The target is a thioesterase superfamily protein from Pseudomonadota, and the sequence used here may be one domain of it.

Target sequence: MPLPFVDHVGARITECAEGRSLLTLQVQSMHFNSQGAVHGAALFTLADTGMGAALFSILEPQERCSTIEVKINYFKPVLEGLVECRSQVVHRGRTVANIDSVLTVDGTVVGKANGSFAIFMPKTHGSA

The site spanned the target's N-terminus, a strand from Arg12 to Cys16, a helix bearing Phe56, the following loop and Arg64, and the region around Pro122. The binder was a nanobody, numbered here sequentially along its chain.

Starting design: QVQLQESGGGLVQAGGSLRLSCAASGSDTILLIAGWYRQAPGKEREFVAGILNSGRTEYADSVKGRFTISRDNDTVYLQMNSLKPEDTAVYYCAAGIFGLLGDEEDYAYWGQGTQVTVSS

In silico complex, binder last:
Amino acid sequence: MPLPFVDHVGARITECAEGRSLLTLQVQSMHFNSQGAVHGAALFTLADTGMGAALFSILEPQERCSTIEVKINYFKPVLEGLVECRSQVVHRGRTVANIDSVLTVDGTVVGKANGSFAIFMPKTHGSA
Amino acid sequence: QVQLQESGGGLVQAGGSLRLSCAASGSDTILLIAGWYRQAPGKEREFVAGILNSGRTEYADSVKGRFTISRDNDTVYLQMNSLKPEDTAVYYCAAGIFGLLGDEEDYAYWGQGTQVTVSS
Repeated sequence: MPLPFVDHVGARITECAEGRSLLTLQVQSMHFNSQGAVHGAALFTLADTGMGAALFSILEPQERCSTIEVKINYFKPVLEGLVECRSQVVHRGRTVANIDSVLTVDGTVVGKANGSFAIFMPKTHGSA
Repeated sequence: QVQLQESGGGLVQAGGSLRLSCAASGSDTILLIAGWYRQAPGKEREFVAGILNSGRTEYADSVKGRFTISRDNDTVYLQMNSLKPEDTAVYYCAAGIFGLLGDEEDYAYWGQGTQVTVSS
């Protein structure tokens, strides 16, 4: 399944292994809110996608995940540059995982997030 | 634009081996799922094997123990041993960002296919 919204926003997966991921977003004019800073929704997309990628990297082939909740805190406006979002699985239970994300620009923390994700096996895929 | 190019197909005697390769180019993001599908004349395209970026694999029952999927950065391989005439098909490489290896709809990118013909 393609991810057309993630692609449209411009989020890119550059690292993904062992319950960790790094995503990037090159700031462009399409990302700006009415105040001239990157819209929180673009940063949220980066965090939500990054958490999903981090968790996916430790799932079994038959497992799927989906977002239950992501809370994001925006500390500083983002005006330009490359946003990096590093996500790490904090805890992987049997059916629920908890993931952290930190957003930076040039090494400066601009936001943090935490999320909970469901882990499940789709019934139609479970029979090889 | 992501492009997938298969190679390594051809004609082989039953009991023989072939190694398919799939080279990916043009992606600016990591593709976390990759796999091989095949389509014989008059049949629907079917899952053969898949691999996660983590290295975990999944196989169709009909090829388990005979085929091995592997990957090396931007290239995915399918080692096909003990080939049978019923393995004759066009083999397609596929890749996607997320999803289940055996769910065809989760693969966003597809190669043009390479013919494998197994003679008796």

At the outset, its CDR1 lay along the target's strand, CDR2 met the loop, and CDR3 reached the helix and both ends of the target chain. Each trial mutated the incumbent, meaning the best design so far, and was compared with it. All the structures and outcomes that follow are computed predictions, untested by experiment.

Trial 1 made the CDR3 mutation E105G, which left predicted binding about the same. Glu105 had only grazed the target's Met1, and glycine just brushed Met1 and Pro2. Removing a whole side chain at no apparent cost suggested that it contributed little. The starting design remained the incumbent.

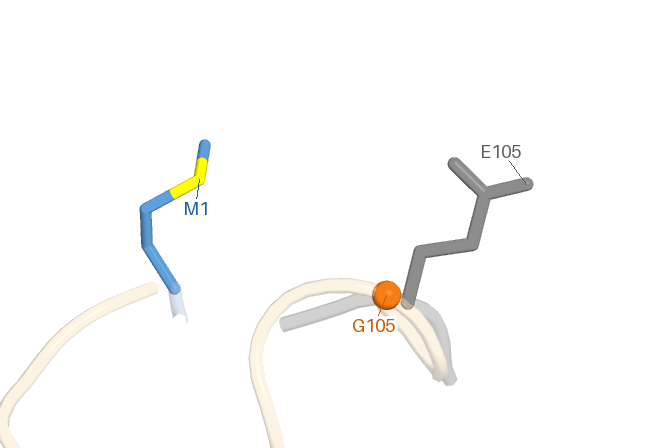
The E105G mutation near target Met1, with the old side chain in gray, the new one in orange and target residues in blue. Throughout, dashed lines are the polar contacts of just the one model drawn; the discussion ignores those that don't recur across predictions.

Trial 2 tried I30S in CDR1, and the predicted effect was strongly negative. Ile30 had formed a backbone-to-backbone hydrogen bond with the target's Ile13 while resting against Ile13, Thr14 and Glu15. Serine kept that bond and added another to the Ile13 backbone, but no longer reached Thr14 or Glu15. An extra hydrogen bond apparently could not replace the nonpolar surface that covered the strand. The mutation was dropped.

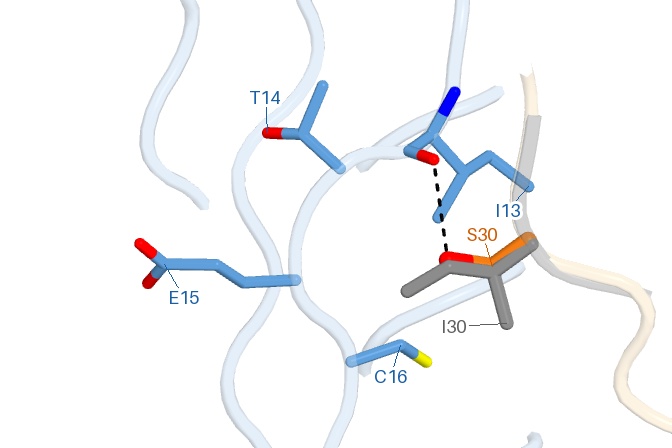
The I30S mutation beside target Ile13, Thr14, Glu15 and Cys16.

In trial 3, D28R in CDR1 was predicted to weaken binding. Asp28 had made a salt bridge with the target's Arg12. Arginine still lay against Arg12, but now brought a positive charge close to another. Exchanging attraction for repulsion was the likely cost, and Asp28 stayed.

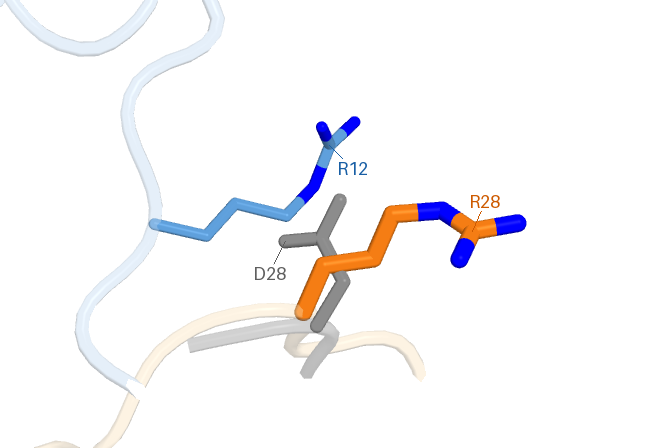
The D28R mutation beside target Arg12.

Trial 4 introduced F98V in CDR3, for a predicted loss. The Phe98 ring had sat among the target's Leu3, Ile13, Thr49, Gly52, Ala53 and Phe56. Valine retained only Leu3 and Phe56, although its backbone gained a hydrogen bond to that of Met1. Glycine and alanine leave room on a helix surface, which a large ring can fill and valine probably could not. Phe98 was retained.

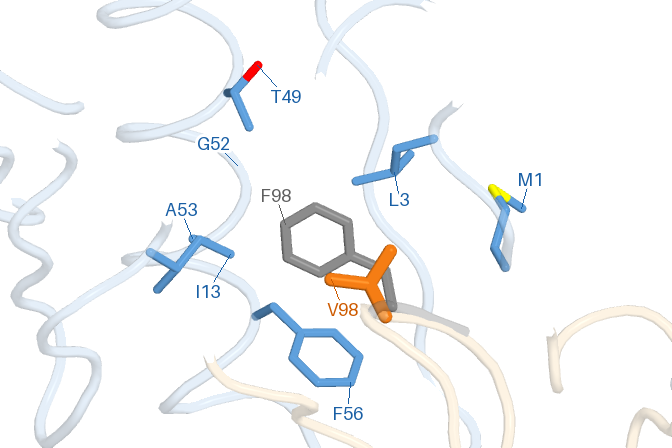
The F98V mutation among target Met1, Leu3, Ile13, Thr49, Gly52, Ala53 and Phe56.

Trial 5 combined I30W in CDR1 with D106I in CDR3, and the pair was predicted to bind far worse. The variant could not be placed reliably on the target, so its contacts were unknown. Tryptophan may have crowded the strand that Ile30 had fitted against. At position 106, isoleucine could not reproduce the salt bridge from aspartate to the target's Arg64. Either mutation or both could have been responsible, and neither was kept.

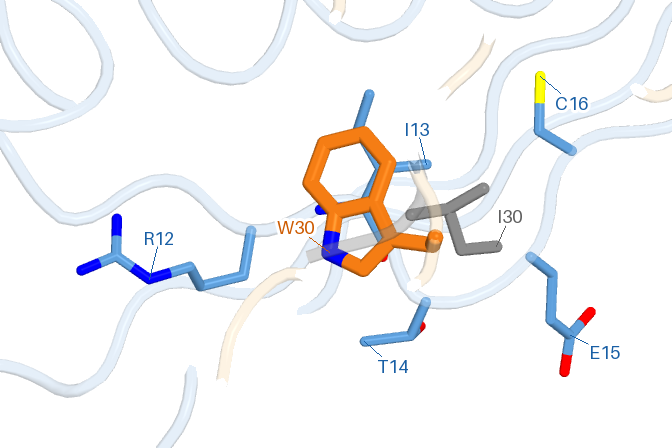
The I30W mutation near target Arg12 to Cys16, with the variant laid onto the earlier design's pose.

T29F, the CDR1 mutation in trial 6, was predicted to diminish binding sharply. Thr29 had leaned on the target's Arg12 and hydrogen-bonded to the Ile13 backbone. With phenylalanine, the binding arrangement became too uncertain to interpret. The ring lacks a hydroxyl and needs much more room, and either difference might have unsettled CDR1. The incumbent was unchanged.

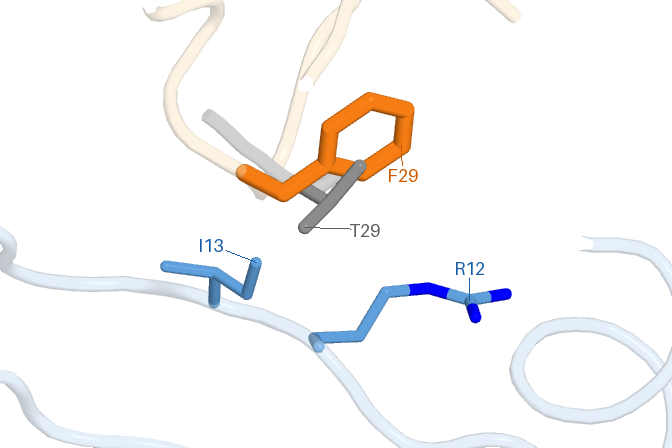
The T29F mutation near target Arg12 and Ile13.

Trial 7 made N53H in CDR2, which was predicted to strengthen binding. Asparagine and histidine both made only glancing contact with the target's Cys16, so the contacts did not explain the gain. Histidine offers a broader surface while still being able to hydrogen-bond, but any role for that was conjecture. This variant became the incumbent.

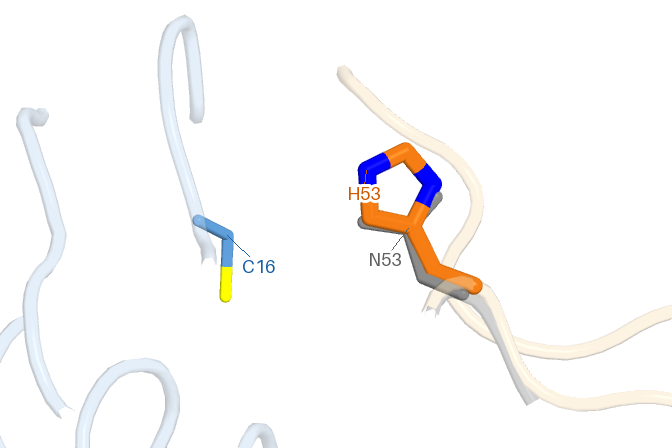
The N53H mutation beside target Cys16.

Trial 8 tested T29S in CDR1, and the design was predicted to bind worse. Serine preserved the hydrogen bond to the target's Ile13 backbone and lay against that residue, but lost threonine's packing with Arg12. The two side chains differ by just a methyl group. Together with T29F, this suggested that the position suited a compact residue with both a hydroxyl and some nonpolar bulk. Thr29 stayed.

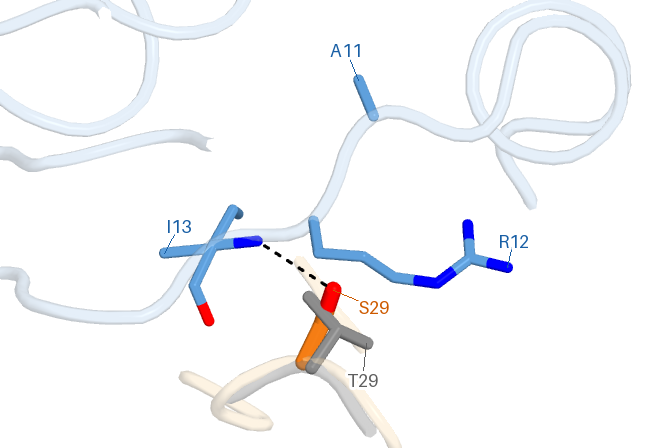
The T29S mutation beside target Ala11, Arg12 and Ile13.

In trial 9, I97L in CDR3 had an essentially neutral predicted effect. Isoleucine had rested on the target's Leu3, whereas leucine met Val6 and Ile13. Elsewhere, the binder's Leu52 lost contact with Pro61. One set of hydrophobic contacts seemed to substitute for another, and the mutation was not adopted.

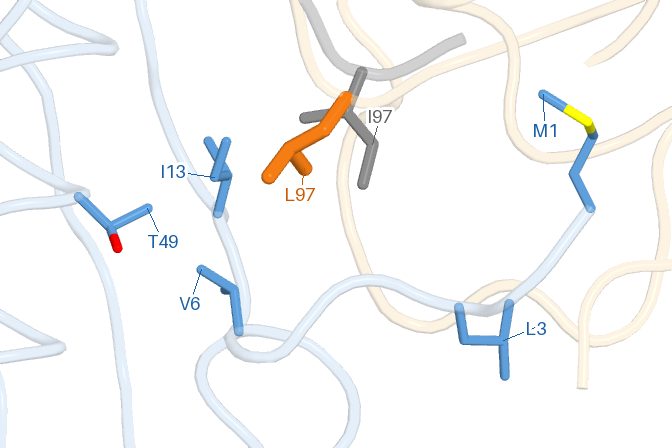
The I97L mutation among target Met1, Leu3, Val6, Ile13 and Thr49.

Trial 10 made I30V in CDR1, with a negative predicted effect. Valine maintained the backbone hydrogen bond to the target's Ile13 and the packing with Ile13 and Thr14, but fell short of Glu15. The loss was milder than with serine, consistent with a position that benefited from nonpolar reach along the strand. Ile30 was retained.

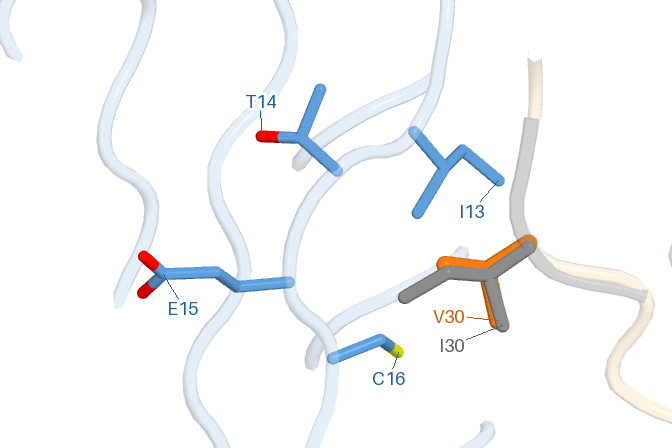
The I30V mutation beside target Ile13, Thr14, Glu15 and Cys16.

Trial 11 paired L52V with R56A in CDR2, and predicted binding hardly changed. Leu52 had touched the target's Phe56 and Pro61, while valine reached only Phe56. In the incumbent, Arg56 had hydrogen-bonded to the Leu59 backbone, formed a salt bridge with Glu60 and rested on Pro61. Alanine merely skimmed Pro61, and the binder's Leu100 picked up contact with Glu63. The lost interactions may have been worth little, as exposed salt bridges often are, or the changes may have offset each other. Neither mutation was carried forward.

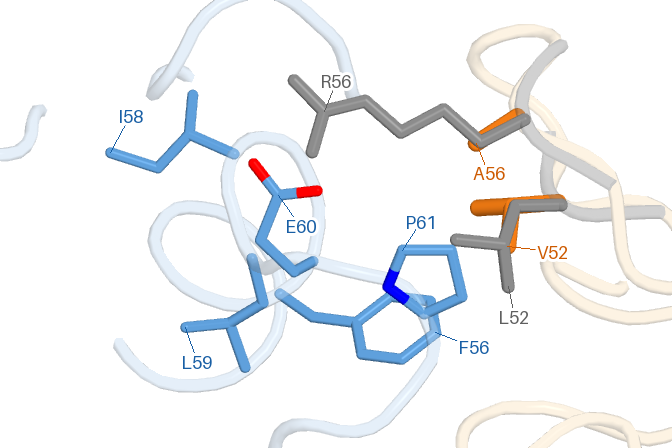
The L52V and R56A mutations near target Phe56, Ile58, Leu59, Glu60 and Pro61.

E105R, tried in CDR3 in trial 12, brought no appreciable predicted gain or loss. Glutamate had brushed the target's Pro2, and arginine made similarly faint contact with Pro2 and His125. With both side-chain removal and charge reversal tolerated, position 105 looked peripheral. The incumbent stood.

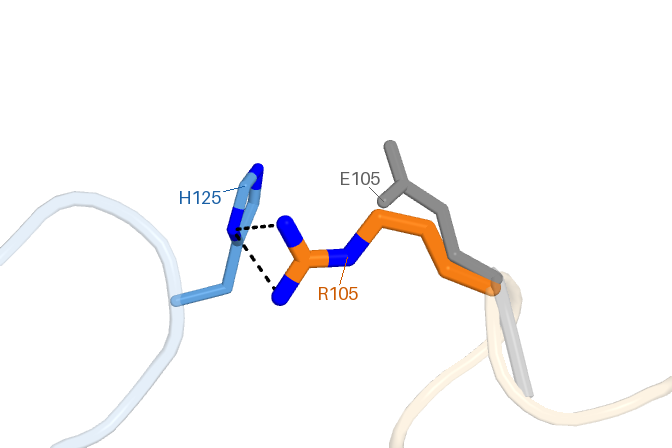
The E105R mutation near target His125.

Trial 13 introduced L100H in CDR3, which was predicted to diminish binding. Leucine had nestled against the target's Gln62 and Pro122. Histidine instead lay against Arg64 and hydrogen-bonded to it and to the Glu63 backbone, while the binder's Asp106 lost its salt bridge to Arg64. The new polar bonds probably did not repay the lost packing and ion pair, a reminder to check what a mutation does to its neighbours. Leu100 stayed.

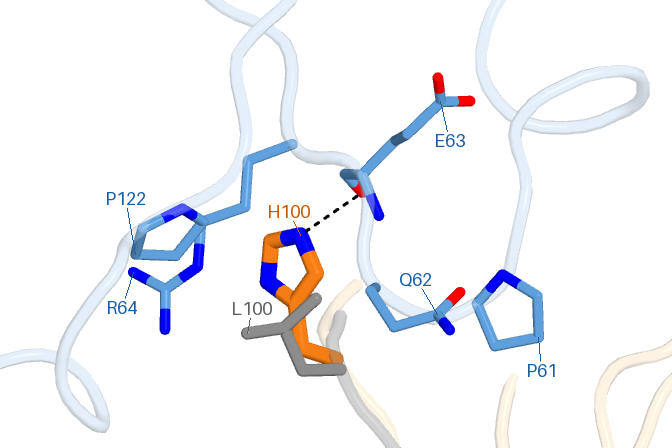
The L100H mutation among target Pro61, Gln62, Glu63, Arg64 and Pro122.

For trial 14, R56K in CDR2, the predicted effect was positive. Lysine preserved arginine's interactions with the target's Leu59, Glu60 and Pro61, and added packing against Glu60. The binder's His53 also gained a hydrogen bond to the Cys16 backbone, while its Phe98 and Asp106 lost their backbone bonds to Met1. Since alanine had been tolerated here alongside L52V, the gain may have reflected a better fit of CDR2 more than a need for charge. This variant became the incumbent.

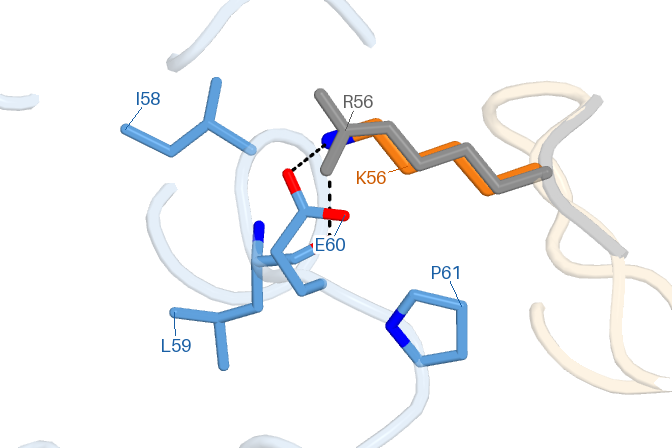
The R56K mutation beside target Ile58, Leu59, Glu60 and Pro61.

Trial 15 made A108S in CDR3, and the design was predicted to bind about as well as before. Alanine had sat against the target's Pro2, whereas serine only grazed Met1 and Pro2. The binder's Phe98 and Asp106 recovered their backbone bonds to Met1. Those bonds had now vanished in a gain and returned without one, suggesting that they were not decisive. Ala108 was retained.

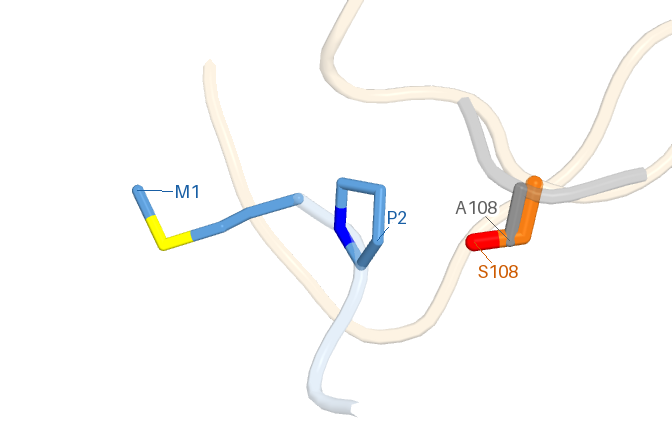
The A108S mutation near target Met1 and Pro2.

Trial 16 combined I97F and G102D in CDR3, and together they were predicted to boost binding. Phenylalanine rested on the target's Leu3, as isoleucine had. Gly102 had lacked a consistent partner, but aspartate engaged Lys123 through a salt bridge and a backbone hydrogen bond. The binder's Leu100 and Asp103 also came against Lys123, Asp103 gave up its salt bridge to Arg64, and Leu32 gained contact with Ile13. The new interactions around Lys123 offered a plausible explanation, but neither mutation was tested alone. Both were kept.

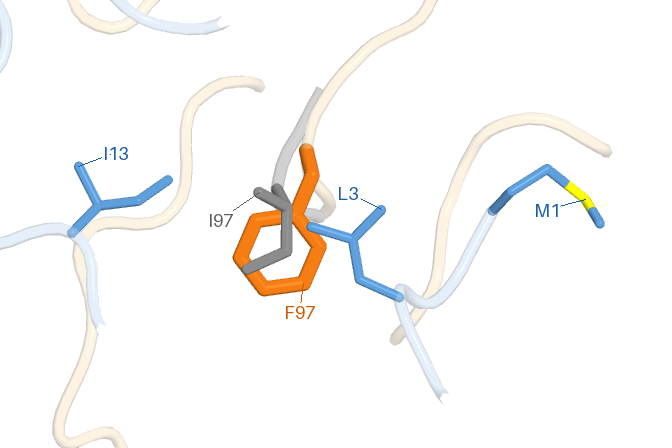
The I97F mutation near target Met1, Leu3 and Ile13.

The best design overall therefore carried N53H, R56K, I97F and G102D. It was predicted to bind far better than the starting design, with a confidently modelled interface.

Final design: QVQLQESGGGLVQAGGSLRLSCAASGSDTILLIAGWYRQAPGKEREFVAGILHSGKTEYADSVKGRFTISRDNDTVYLQMNSLKPEDTAVYYCAAGFFGLLDDEEDYAYWGQGTQVTVSS

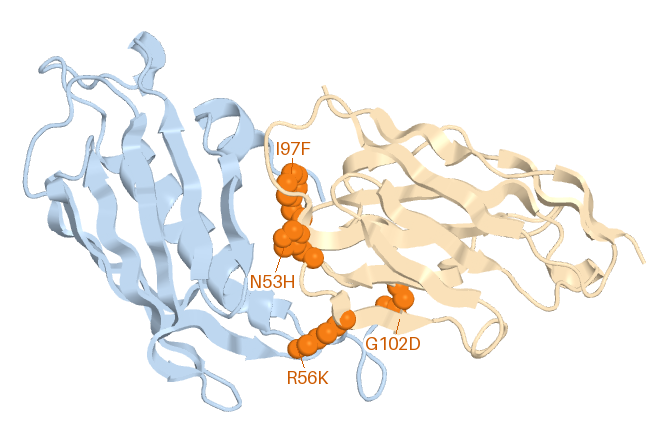
The whole final complex, with the target in pale blue, the binder in pale orange and the side chains that differ from the start as orange spheres.

Against this target, the predictions favored a closely fitted CDR1 on the strand: an acidic residue at binder position 28 facing Arg12, threonine at 29 for its hydroxyl and methyl, and isoleucine at 30 to reach Glu15. In CDR3, they favored a large ring at 98 against the helix and nonpolar leucine at 100 near Pro122. Phenylalanine at 97 and aspartate at 102 were favored as a pair, placing a hydrophobe on Leu3 and a negative charge by Lys123. In CDR2, histidine was preferred at 53 near Cys16 and lysine at 56 near Glu60. Positions 105 and 108 tolerated the mutations tried.

The predictions argued against a positive charge facing Arg12, smaller side chains at 29, 30 or 98, and a bulky ring at 29, with a less certain warning against tryptophan at 30 or removing the acid at 106. They also discouraged trading established packing for extra hydrogen bonds, which brought a predicted loss at positions 30, 98 and 100.